Client: An isoleucine on a strand, with helices nearby, marks the site I want to cover on Salmonella enterica exodeoxyribonuclease VIII.

The target: MDTEKTKSLDTGTAFHCRVLEPEEFSKRFIIAPEFNRRTSAGKEEEKTFLEECARTGITVLTAEEGRKIEFMYQSVMALTECIAGEVDQ

My starting nanobody: EVQLVESGGGLVQPGRSLTLSCAASGSDFSKLAMGWYRQAPGKQRELVAAIQFSYIKYADSVKGRFTISRDNAKNSIYLQMNSLRPEDTALYYCARLVQITFNEAYWGQGTQVTVSS

This is the structural model for those sequences.
């Protein structure tokens, strides 16, 4: 089972889209909130959210994947600012 | 490209209600994270409310008084503001968020809400 390869491809595709196509990122991907799966209310909230996502065809990323994408994005933005000629920014 | 057109601001007395509206252009509106920001003079802009699918988030200062809603058929979001207080006075921006959990948004020109006697 290639679960790790499939997850890595989705994260990479989402990151690429975040950097290069921010308008499309917000239409193609959603970062799920962290739901409290220890309670019946939290499990139901997660179920409702995921069913709605499935109806629209949006690709759901976990909260962890979302944090990883934002970390990589901010790293690229910091590097880009440095390359634009600001040394001590 | 998403265009955002805000309306509904004005001058109201404390304790009264006001409804802000925002029409968005473009496709796939139902998937977009949308929200309202506000900025009072001399203060930082703050998120007031955001909505994406069934997930809704409010600033603590407005919980129980403000309600965000979305009408996908009209490509619009609304902010129902009840029990208005002078401290709610601000320029209110409709916003398209990159994601509801990010600190990044694109917003319009804003509509002024003034709560005063």

Consultant: The structures and binding changes we discuss are computed predictions, not observations. Numbering is sequential along each chain, not by an antibody scheme. Every swap is in the binder, and each design is compared with the template, the best so far.

Client: The start has no reliable pose, so the contacts of F53 in CDR2 are unknown. If the binder carried F53L, would binding get stronger?

Consultant: No, predicted binding would stay about the same. The smaller leucine also leaves the pose unsettled, and the start remains the template.

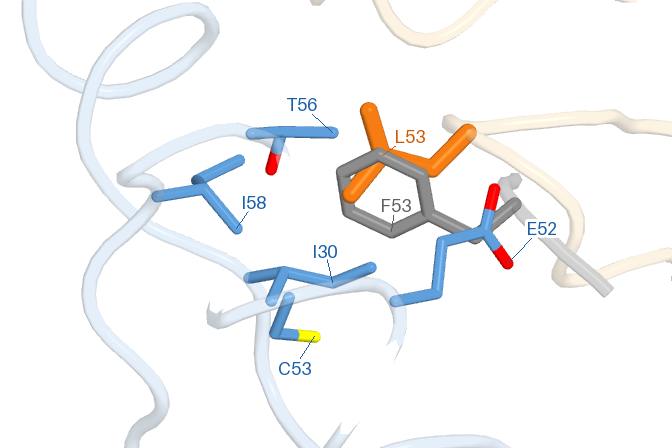
F53L near target I30, E52 and C53, with the old side chain gray, the new one orange and target residues blue. Throughout, dashed lines are the polar contacts of just the one model drawn; some don't hold up in repeat predictions, and the text doesn't count them.

Client: S27W/Q52L/Q99S/F102V spans all three CDRs, again with no known contacts. It would impair recognition. True?

Consultant: True, predicted recognition is impaired. Neither design settles on the target, so contacts cannot explain why.

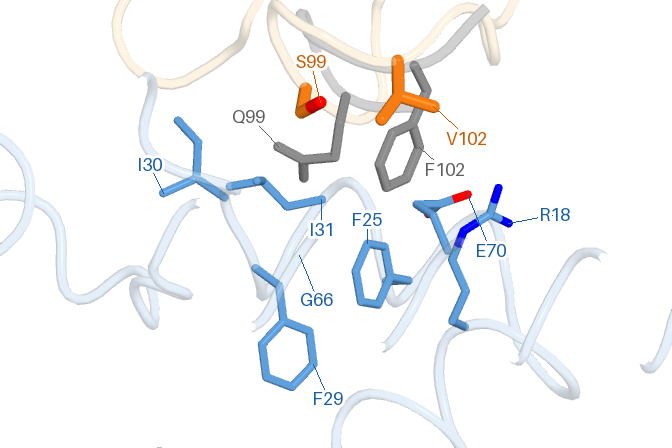
Q99S/F102V near target F25, I30, I31 and E70.

Client: Does F102I alone, in the still unplaced CDR3, reduce binding?

Consultant: No, it increases predicted binding and becomes the template. A credible pose appears, with binder I102 against target I31 and E70. A compact, branched side chain probably fits there better than a ring.

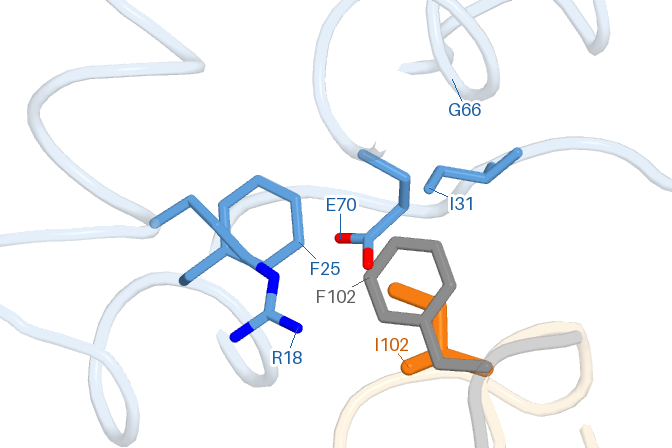
F102I near target I31 and E70.

Client: Binder D28 in CDR1 grazes target K27, while binder F53 rests on target I30, F49, E52, C53, T56 and I58. Would D28W/F53E strengthen binding?

Consultant: No, it is predicted to weaken greatly, and the pose is no longer trustworthy. A negative charge in a largely hydrophobic patch, beside target E52, is the likely problem, though the tryptophan may contribute.

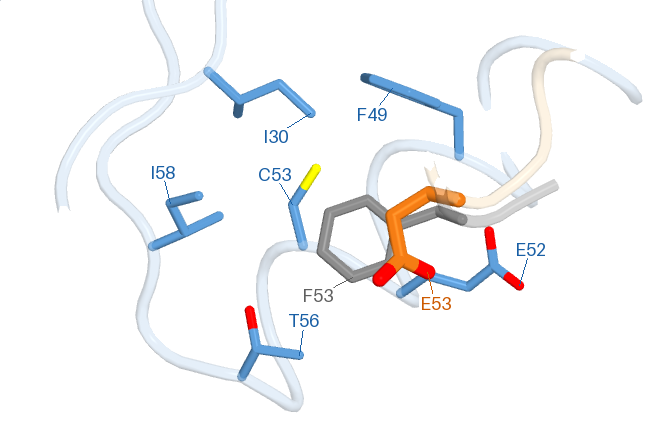
F53E laid onto the earlier design's pose, near target I30, F49, E52 and I58.

Client: Binder S30 in CDR1 has no lasting partner, and Y55 in CDR2 lies on target P33, F35 and F49. S30E/Y55L would impair recognition. True?

Consultant: Not true; modelled recognition improves, and both swaps carry forward. Binder E30 forms a salt bridge with target R55 and touches target T56. Leucine keeps the tyrosine's partners, although binder F53 loses target F49. The charge pair may explain the gain, but neither swap is isolated.

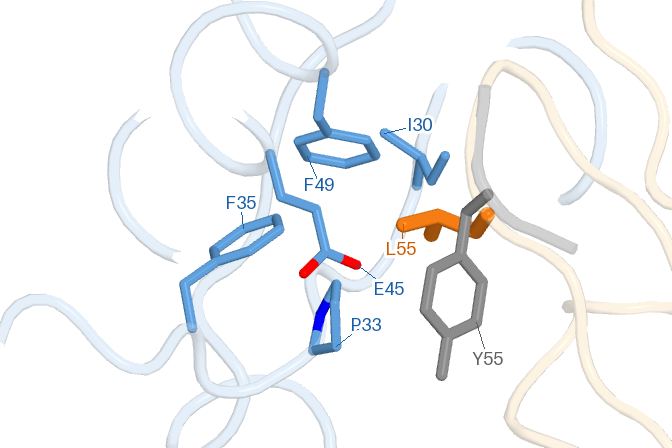
Y55L near target P33, F35 and F49.

Client: Binder S54 in CDR2 hydrogen-bonds to target E52 through both backbone and side chain. Does S54T reduce binding?

Consultant: No, computed binding increases, giving a new template. Threonine leans on target E52 without those hydrogen bonds, and binder I102 loses target I31. The added methyl may improve the local fit, but the contacts do not clearly explain the gain.

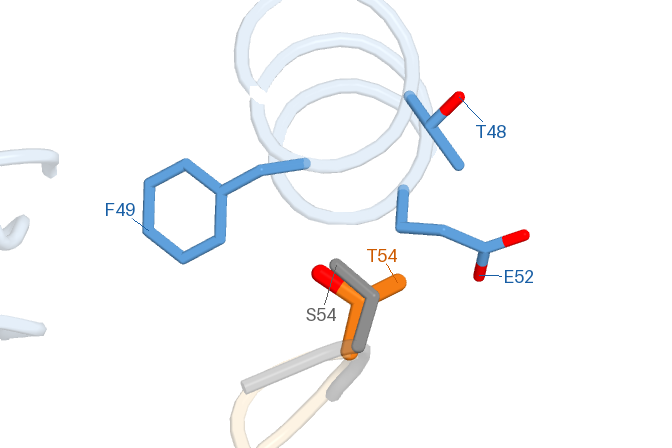
S54T near target T48, F49 and E52.

Client: Binder L55 now touches target P33 and F49. In CDR3, I102 meets target E70, E104 pairs with target R18, and Y106 skims target P22 and E23. Would L55I/I102V/E104M/Y106R strengthen binding?

Consultant: No, expected binding would fall sharply. Binder I55 and V102 keep similar partners, but M104 only brushes target R18 and Y73. Salt bridges from binder R106 to target E23 and binder E30 to target R55 do not compensate. Losing the bridge to target R18 is a plausible cause, unproven among four swaps.

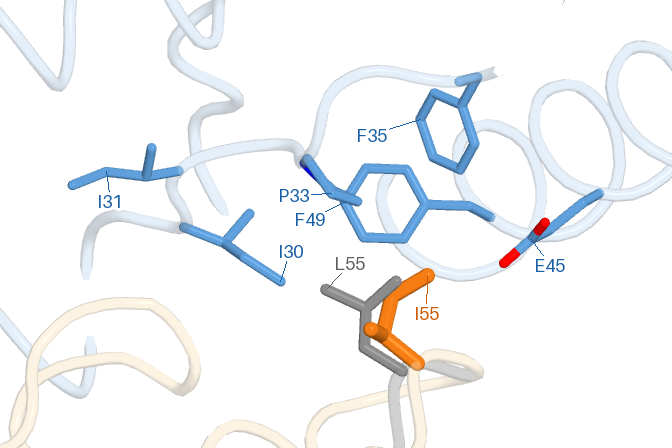
L55I near target P33, F35 and F49.

Client: Binder T54 sits against target E52. T54L would impair recognition. True?

Consultant: True, the prediction is worse. Leucine reaches target T48 as well as E52, and binder Y106 settles against target E23, so added contact is not enough. With serine also behind threonine, this position seems to suit a small side chain branched near the backbone.

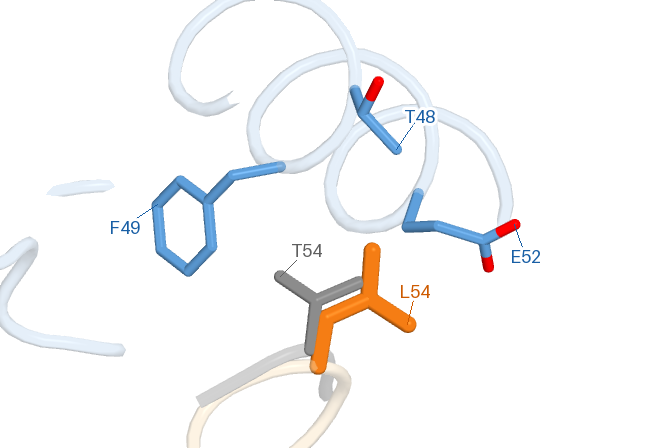
T54L near target T48 and E52.

Client: K31 in CDR1 touches target T56 and I58. Binder F53 shares those and covers target I30, E52 and C53. In CDR3, V98 meets target F25 and T101 grazes target I31. Does K31R/F53L/V98I/T101D reduce binding?

Consultant: No, predicted binding increases, and all four enter the template. Binder R31 keeps the lysine's contacts and hydrogen-bonds to the backbone of target K27 and T56. Binder I98 spans target R18, P22 and F25, and binder L53 retains target I30, E52 and C53. Binder D101 has no stable partner, while binder E30 regains its bridge to target R55. Arginine's extra hydrogen-bond donors and isoleucine's reach may both help, but their shares cannot be separated.

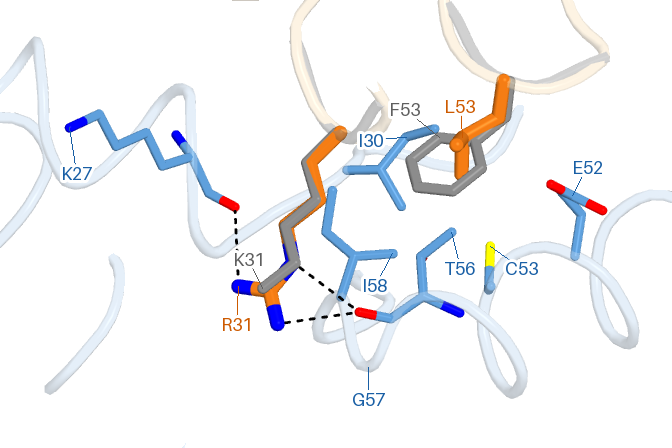
F53L/K31R near target K27, I30, C53 and T56.

Client: L32 in CDR1 touches target K27, and Q52 in CDR2 touches target I30. Binder T54 meets target T48 and E52, and binder I102 meets target E70. Would L32F/Q52R/T54S/I102G strengthen binding?

Consultant: No, it would weaken in the model. Binder F32 adds target S26, and binder R52 bonds to the backbone of target S26 and F29. But serine hardly reaches the target, glycine lets go of target E70, and binder L53 leaves target I30. Lost packing may outweigh the new polar contacts.

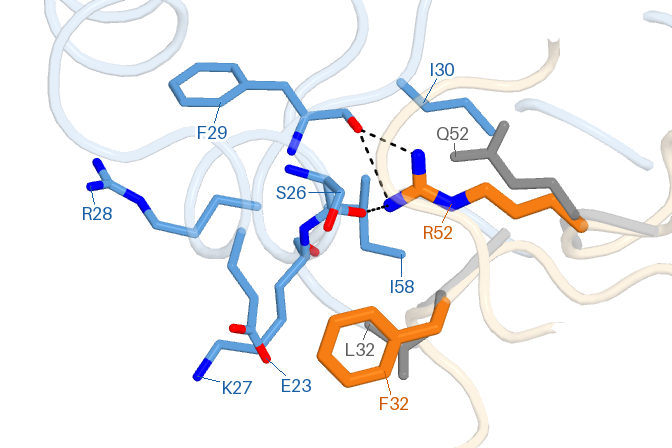
Q52R/L32F near target S26, K27, F29 and I30.

Client: Binder I102 lies against the acidic target E70. I102R would impair recognition. True?

Consultant: True, predicted recognition suffers. Arginine keeps the contact and adds a salt bridge, but Q99 in CDR3 loses target F25 and its hydrogen bond to the backbone of target F29. Accommodating the long side chain may disturb the rest of the loop.

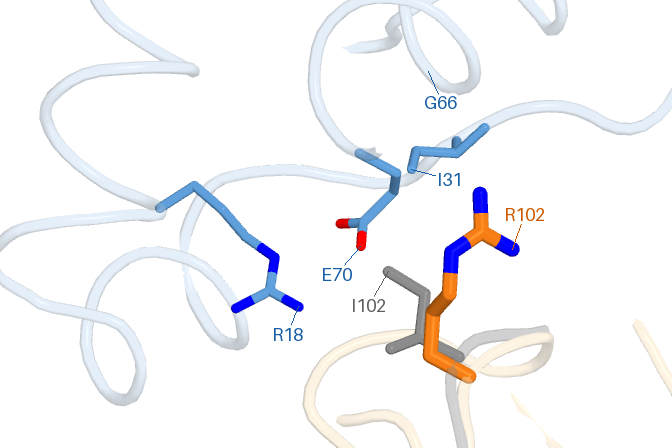
I102R near target I31 and E70.

Client: S27 in CDR1 grazes target K27. In CDR3, R96 hydrogen-bonds to target S26 and the E23 backbone while lying against target K27. Binder L97 skims target S26, and binder I98 covers target R18, P22 and F25. Does S27D/R96Y/L97S/I98V reduce binding?

Consultant: Yes, it reduces computed binding. Binder Y96 bonds only to target E23, and valine no longer reaches target P22. Binder D27 and S97 stay marginal. The lost contacts may cost more than is saved by removing a positive charge beside target K27.

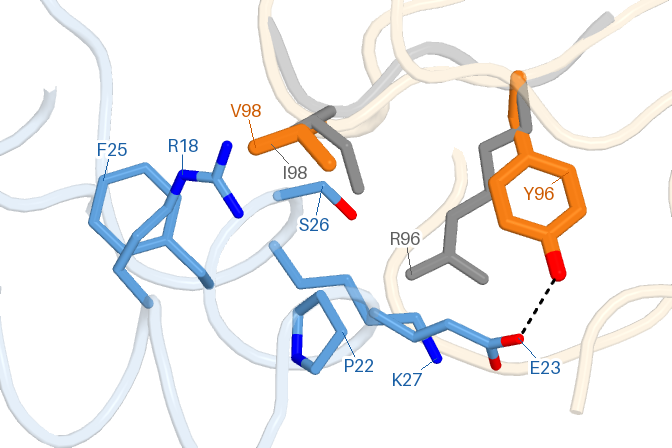
I98V/R96Y near target P22, E23, F25 and S26.

Client: Binder Q52 rests on target I30. With Q52V, would binding get stronger?

Consultant: No, it is expected to weaken instead. Valine still touches target I30, and binder Y106 gains a hydrogen bond to the backbone of target E23. The contacts leave this loss unexplained.

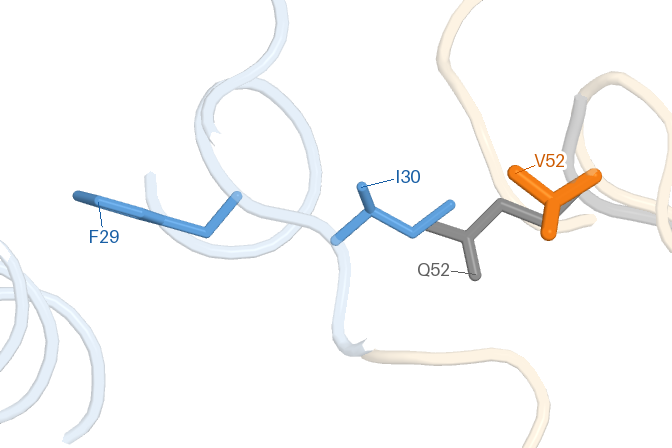
Q52V near target F29 and I30.

Client: Binder R31 bonds to the backbone of target K27 and T56, and binder L53 covers target I30, E52 and C53. Binder L97 skims target S26, as Y106 does target P22 and E23. R31K/L53R/L97I/Y106F would impair recognition. True?

Consultant: True, and the predicted loss is large. Lysine loses the backbone bonds, while binder R53 lies among target I30, F49 and I58, bonding to target T56. Binder I97 and F106 hold nothing steadily. Binder E30 also loses its bridge, and binder Q99 loses target F29 and I30. Charge in the hydrophobic patch is again a suspect, though not isolated.

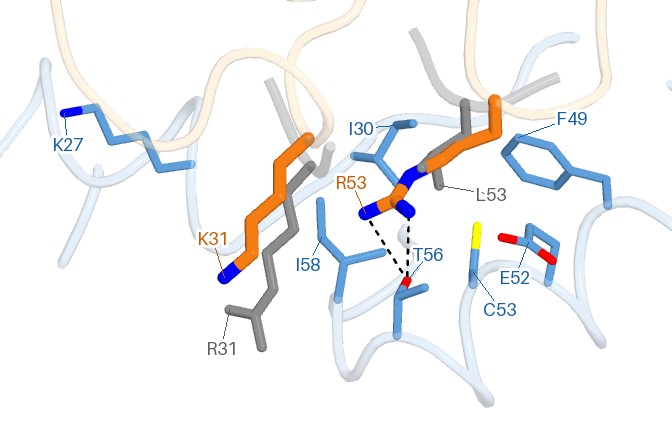
L53R/R31K near target K27, I30, F49 and I58.

Client: Besides its backbone bonds, binder R31 presses on target T56 and I58, while binder Y106 hardly reaches target P22 and E23. Does R31Y/Y106F reduce binding?

Consultant: Yes, modelled binding drops. Binder Y31 keeps only target T56, and binder F106 has no lasting contact. Binder L32 and L53 lose target K27 and C53, respectively. The ring probably cannot reproduce arginine's hydrogen bonds, although Y106F may also matter.

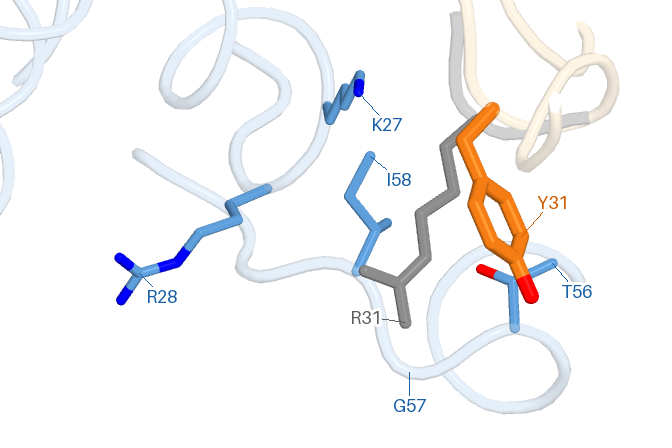
R31Y near target K27, T56 and I58.

Client: Binder E30 pairs with target R55, and binder R31 holds the target backbone. Binder Q52 meets target I30, and binder T54 meets target T48 and E52. Would E30D/R31K/Q52R/T54S strengthen binding?

Consultant: No, predicted binding would weaken. Aspartate loses contact, lysine keeps only target I58, and binder L53 shifts off target I30 and C53. Binder R52 bonds to the backbone of target S26, K27 and F29, and serine bonds to target E52. Those gains apparently cannot offset the losses, which may reflect the shorter CDR1 side chains.

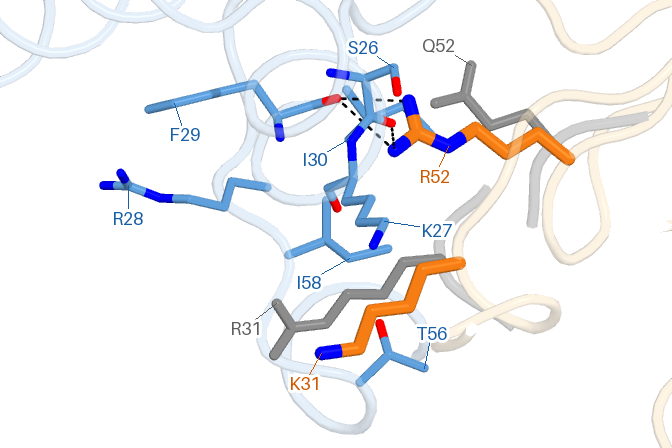
R31K/Q52R near target S26, K27, F29 and I58.

Client: Which design comes out best?

Consultant: The template carrying S30E/K31R/F53L/S54T/Y55L/V98I/T101D/F102I. It has a confidently modelled interface and is predicted to bind far better than the start.

Its sequence: EVQLVESGGGLVQPGRSLTLSCAASGSDFERLAMGWYRQAPGKQRELVAAIQLTLIKYADSVKGRFTISRDNAKNSIYLQMNSLRPEDTALYYCARLIQIDINEAYWGQGTQVTVSS

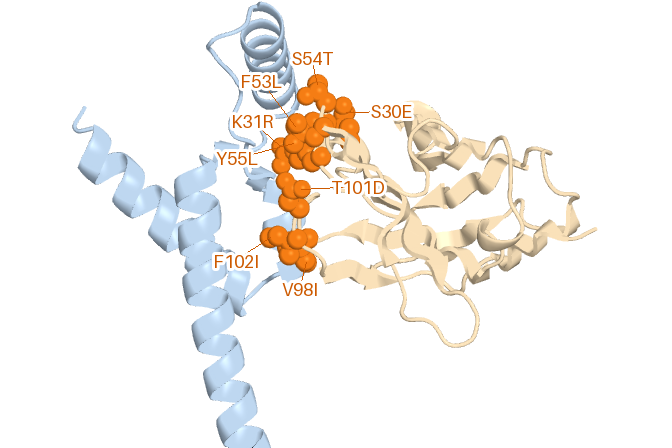
The whole final complex, with the target pale blue, the binder pale orange and side chains that differ from the start as orange spheres.

Client: What does this target want from a binder?

Consultant: In CDR2, the predictions favor hydrophobic side chains at 53 and 55, facing target I30, C53, P33 and F49, alongside glutamine at 52 and threonine at 54. In CDR1, they favor long charged residues: glutamate at 30 for target R55 and arginine at 31 for the target backbone.

In CDR3, they favor isoleucine at 98 over target P22 and F25, and at 102 against target E70. They also favor keeping binder R96 and Q99 for hydrogen bonds to the target backbone, and E104 for target R18. Single swaps support the choices at 52, 54 and 102; the rest rely on grouped swaps and modelled contacts.

The predictions argue against charge at binder 53, bulk at 54 and shorter side chains at 30 and 31. They also discourage buying a new salt bridge or hydrogen bond at the expense of contacts the loops already make.